A binder for this site on the DUF7734 domain-containing protein from Cyanophyceae has to cover exposed aromatic and aliphatic side chains while accommodating the hydroxyls, backbone groups and charges scattered among them. All structures and binding outcomes here are computed predictions, and none is measured.

Target: MSPLQQLEAYSQQHPQEVLLVSARWLDGANREQEDCVMVFKGFSSSLMHSTAVDPDLPVLPTQAEILTIDRLASPYHPDQPQYLEQNLTWEGFVAQYLNIG

Starting design: QDLEEQLKRIITYNMRRIEKKVREDPEFEVEERIERLRDFKPQIVALFEYPARAGKSEEEIERAKRGASEAFEEQVKEIREVKREVDN

This 88-residue minibinder meets the target with its first two helices and is the initial baseline, the best design so far, on which each variant is built.

## Variant 1: position 43

Aspartate in place of Gln43 greatly hurts predicted binding. This second-helix residue keeps its hydrogen bond to the target's Tyr76 backbone and adds one to Ser74, but leaves target Phe40. Binder Asp39 also loses its salt bridge to target Lys41. A carboxylate is probably costly in such nonpolar surroundings.

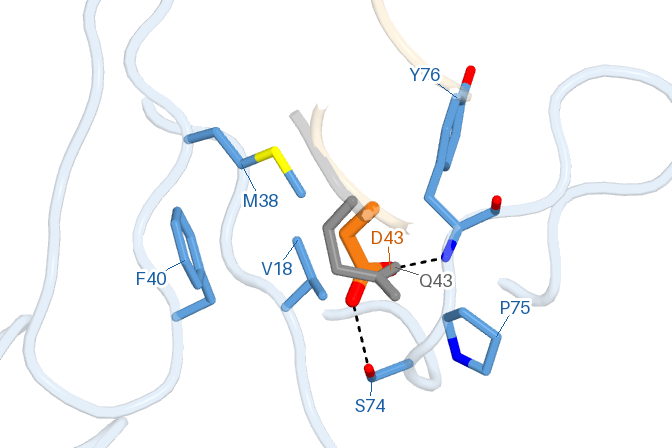
Aspartate (orange) in place of Gln43 (gray), with target residues including Phe40, Ser74 and Tyr76 in blue. Dashes in these pictures mark polar contacts in a single prediction; the description keeps to bonds found in a majority of the models.

## Variant 2: positions 40 and 78

With leucine in place of Phe40 and tyrosine in place of Glu78, predicted affinity decreases. On the second helix, leucine retains target Met38, Phe40 and Phe43 but misses Ser44 and Ser45, and first-helix contacts with target Val53 thin out. Position 78, on the third helix, has no lasting target contact, but neither change is tested alone.

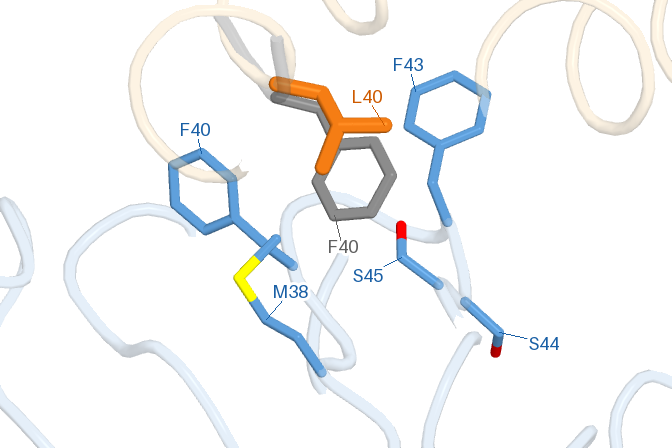
Leucine in place of Phe40, beside target Phe43, Ser44 and Ser45.

## Variant 3: position 43

The binder takes tryptophan in place of Gln43, and its modelled grip loosens. The ring spreads across more of the target, reaching Val18, but forfeits the hydrogen bond to the target's Tyr76 backbone. Glutamine may suit this spot because it supplies that bond without a charge.

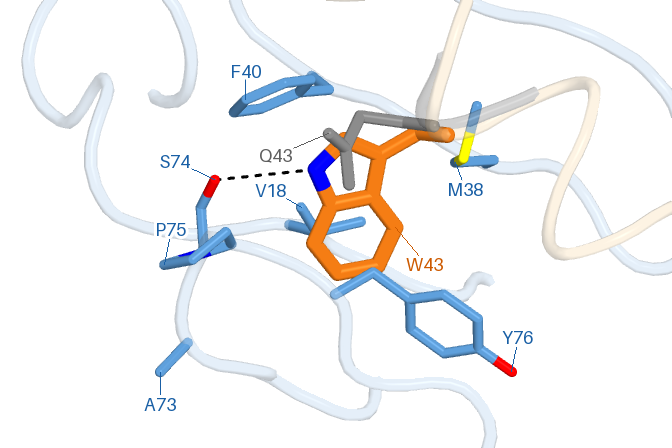
Tryptophan in place of Gln43, beside target Val18, Pro75 and Tyr76.

## Variant 4: position 44

Leucine in place of Ile44 is about neutral for predicted binding. This second-helix side chain shifts from target Ser45 to Met38, apparently an even trade, and isoleucine stays.

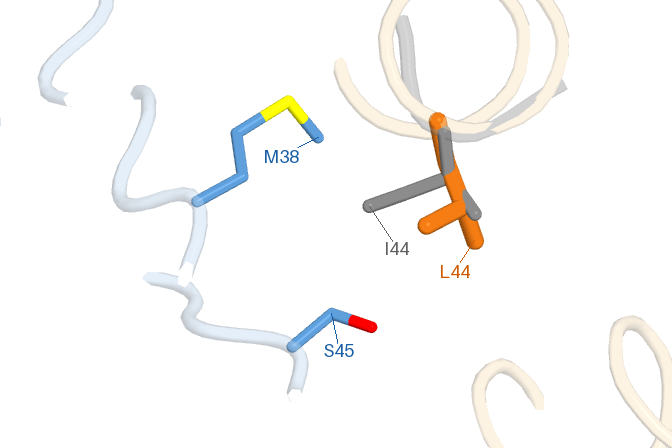
Leucine in place of Ile44, beside target Met38 and Ser45.

## Variant 5: position 17

With leucine in place of Arg17, computed affinity falls. Leucine still touches target Pro55 from the first helix, but cannot form arginine's salt bridge to target Glu8, the likely source of the loss.

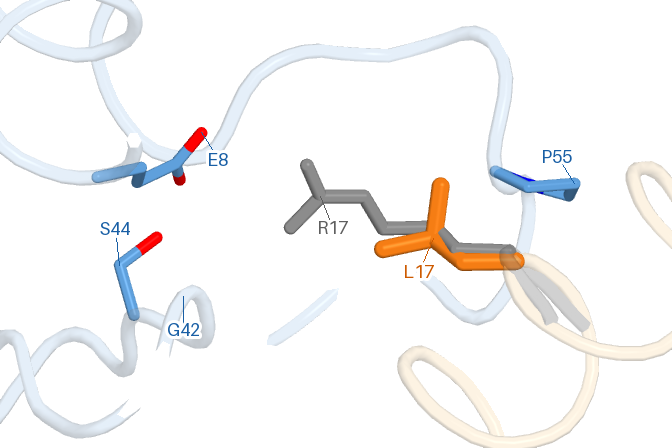
Leucine in place of Arg17, with target Glu8 and Pro55.

## Variant 6: positions 12 and 13

The first helix receives tyrosine in place of Thr12 and valine in place of Tyr13, and the predicted grip weakens. Position 12 still meets target Val53. Valine keeps target Thr51 and Val53 but gives up Asp54, Pro55, Val59 and the hydrogen bond to the Leu57 backbone. Binder Arg17 also exchanges its salt bridge for backbone bonds. Losing Tyr13's reach is a plausible cause, though it is not isolated.

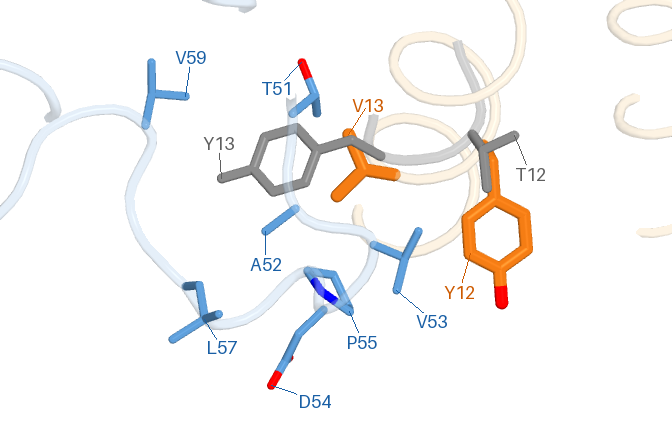
Tyrosine in place of Thr12 and valine in place of Tyr13, with target Val53, Pro55 and Leu57.

## Variant 7: positions 12 and 13

Leucine in place of Thr12 with tryptophan in place of Tyr13 severely hurts predicted binding. The binder can no longer be placed reliably, so contacts cannot explain the result. Tryptophan may fit poorly where tyrosine lies along the target loop, but either change could contribute.

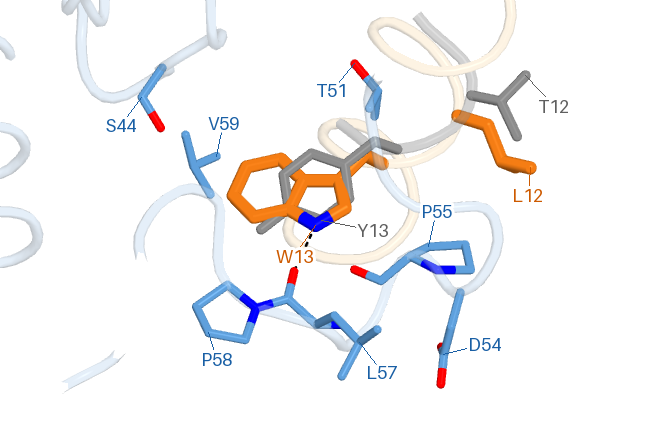
Leucine in place of Thr12 and tryptophan in place of Tyr13, with target Thr51, Pro55 and Leu57.

## Variant 8: position 40

With histidine in place of Phe40, predicted affinity increases. The ring still lies against target Met38, Phe40, Phe43 and Ser44, and now forms hydrogen bonds to the target's Phe40 backbone and Ser45. Satisfying polar groups while preserving ring packing may explain the gain. This becomes the baseline.

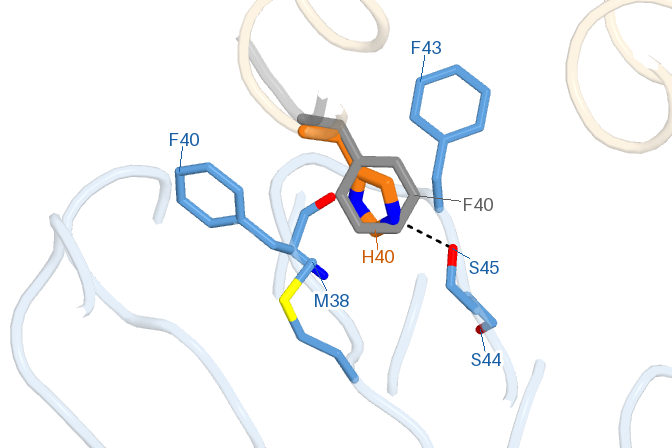
Histidine in place of Phe40, beside target Phe40, Phe43 and Ser45.

## Variant 9: positions 36 and 55

The second helix is altered by alanine in place of Arg36 and threonine in place of Gly55, and the modelled grip tightens. Alanine stays against target Lys41 but drops the bond to the backbone of target Gln12, a residue that binder Arg33 now touches. Position 55 lies outside the interface. The contacts offer no clear explanation, and both changes carry forward.

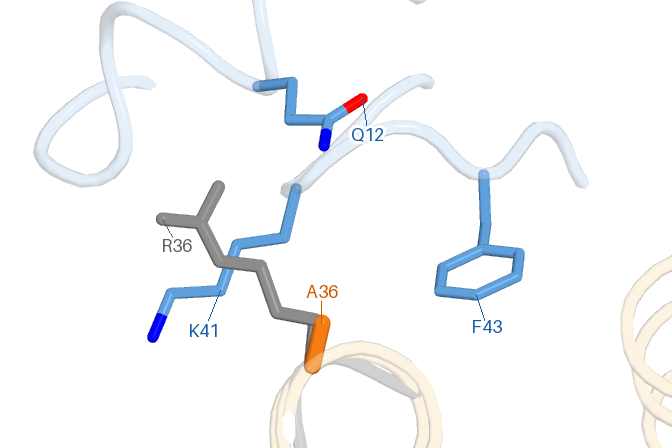
Alanine in place of Arg36, with target Gln12, Lys41 and Phe43.

## Variant 10: positions 46 and 47

Valine in place of Ala46 with alanine in place of Leu47 helps predicted binding. Valine rests on target Pro78, which alanine only grazed, while position 47 leaves target Met38 but retains target Leu47 and Tyr76. Redistributing bulk may seat the second helix better. The pair joins the baseline.

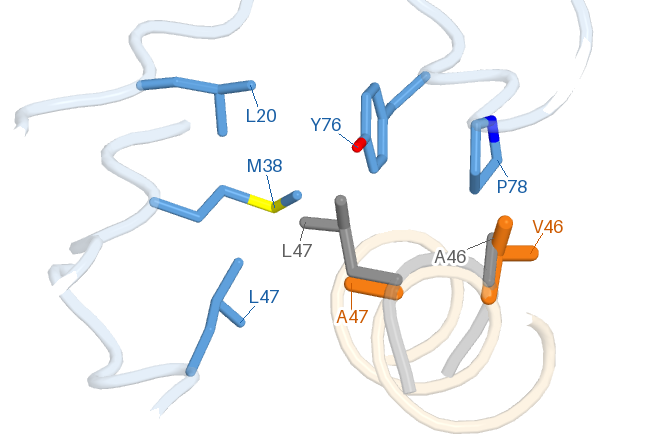
Valine in place of Ala46 and alanine in place of Leu47, with target Leu47, Tyr76 and Pro78.

## Variant 11: positions 2, 15 and 40

With serine in place of Asp2, alanine in place of Met15 and phenylalanine in place of His40, computed affinity rises. Positions 2, in a loop, and 15, on the first helix, make no persistent target contact. Phenylalanine trades histidine's hydrogen bonds for packing against target Ser44 and Ser45. Binder Asn14 gains a bond to the target's Ser44 backbone, and binder Ala36 meets target Lys41 and Phe43. All three changes carry forward, but since histidine does better when compared alone, the gain cannot be assigned to phenylalanine.

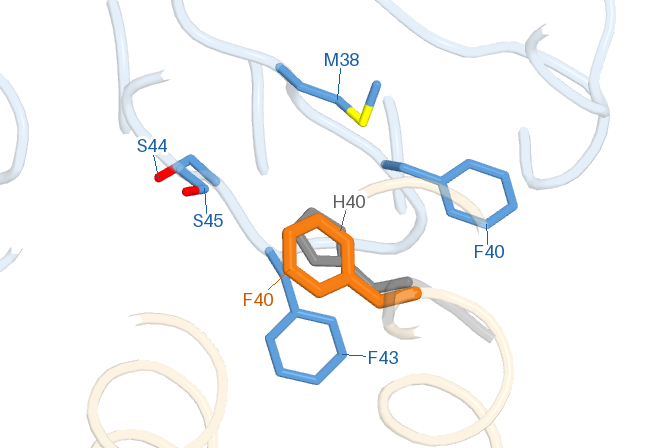
Phenylalanine in place of His40, beside target Phe43, Ser44 and Ser45.

## Variant 12: position 33

The binder takes valine in place of Arg33, and its predicted grip stays much as it was. Arginine reaches from the second helix to target Gln12, Phe43 and the Lys41 backbone, whereas valine only brushes Phe43. Those contacts seem dispensable, though the baseline keeps arginine.

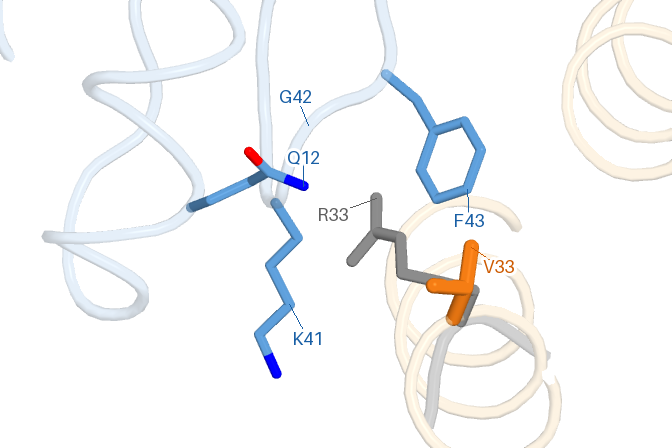
Valine in place of Arg33, with target Gln12, Lys41 and Phe43.

## Variant 13: positions 39 and 40

Glutamate in place of Asp39 with tyrosine in place of Phe40 is roughly neutral for predicted binding. Glutamate preserves the salt bridge to target Lys41. Tyrosine stays against target Phe40 and Phe43 and exchanges serine packing for hydrogen bonds to target Ser45, which may only repay the cost of stripping water from its hydroxyl. Neither change is kept.

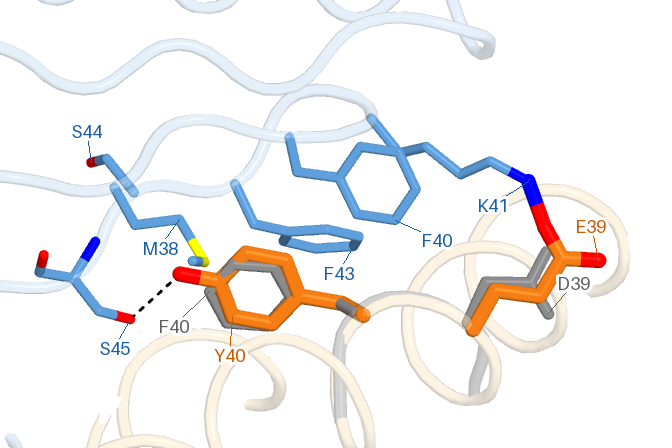
Glutamate in place of Asp39 and tyrosine in place of Phe40, with target Lys41, Phe43 and Ser45.

## Variant 14: position 40

With methionine in place of Phe40, expected affinity holds and the baseline stands. Methionine covers target Phe40 and Phe43 but misses Ser44 and Ser45, so losing those serine contacts is unlikely to explain the leucine variant's decline by itself.

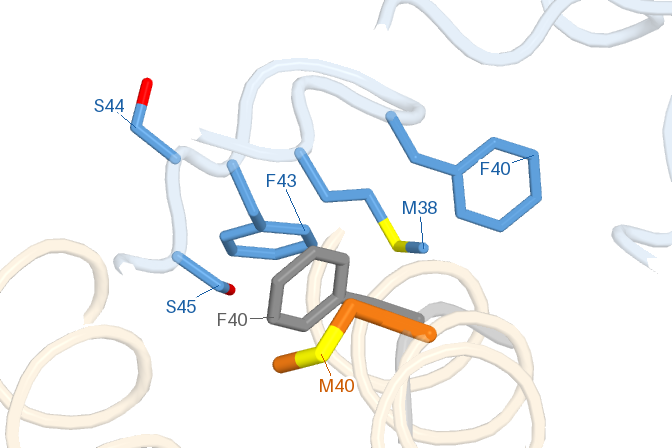
Methionine in place of Phe40, with target Phe40, Phe43 and Ser45.

## Variant 15: position 16

The first helix receives isoleucine in place of Arg16, leaving the modelled grip about the same. Isoleucine keeps target Pro55 but loses Val53, as do binder Thr12 and Tyr13. This edge of the interface appears tolerant, and arginine remains.

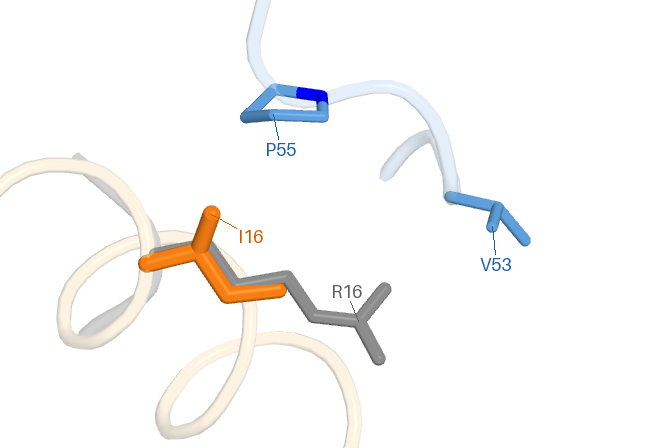
Isoleucine in place of Arg16, with target Val53 and Pro55.

## Variant 16: position 20

Methionine in place of Lys20 makes little difference to predicted binding and is not kept. This first-helix position swaps a salt bridge with target Asp56 for nonpolar contact with target Pro55, perhaps of similar worth.

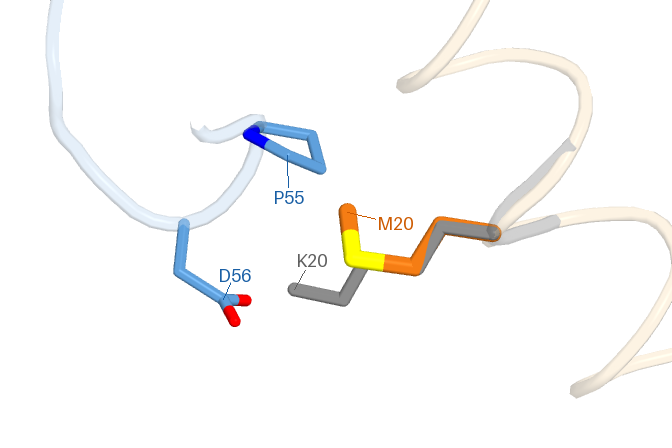
Methionine in place of Lys20, with target Pro55 and Asp56.

## The resulting design

Variant 11 is the best overall and is predicted to bind far better than the start. It carries Ser2, Ala15, Ala36, Val46, Ala47 and Thr55, with position 40 back at phenylalanine.

Final design: QSLEEQLKRIITYNARRIEKKVREDPEFEVEERIEALRDFKPQIVVAFEYPARATKSEEEIERAKRGASEAFEEQVKEIREVKREVDN

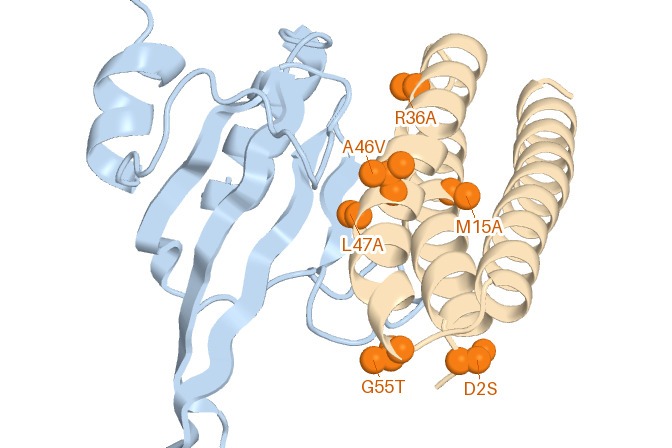
The final complex, with the target pale blue, the binder pale orange and side chains that differ from the start as orange spheres.

On the binder's first helix, the predictions favor tyrosine at 13, lying along the target loop and bonding to its Leu57 backbone, and arginine at 17, paired with target Glu8. On the second, they favor neutral, polar glutamine at 43 and a side chain at 40 that covers target Phe40 and Phe43. Histidine and phenylalanine both serve there, and tyrosine and methionine are tolerated. Valine at 46 with alanine at 47 is favored as a pair, as is alanine at 36 with threonine at 55. Binder positions 16, 20, 33 and 44 each accept the nonpolar replacement tried.

The predictions argue against aspartate or tryptophan at 43 and against removing the salt bridge at 17. Valine or tryptophan at 13 and leucine at 40 are also disfavored, with less certainty because each comes with a second change.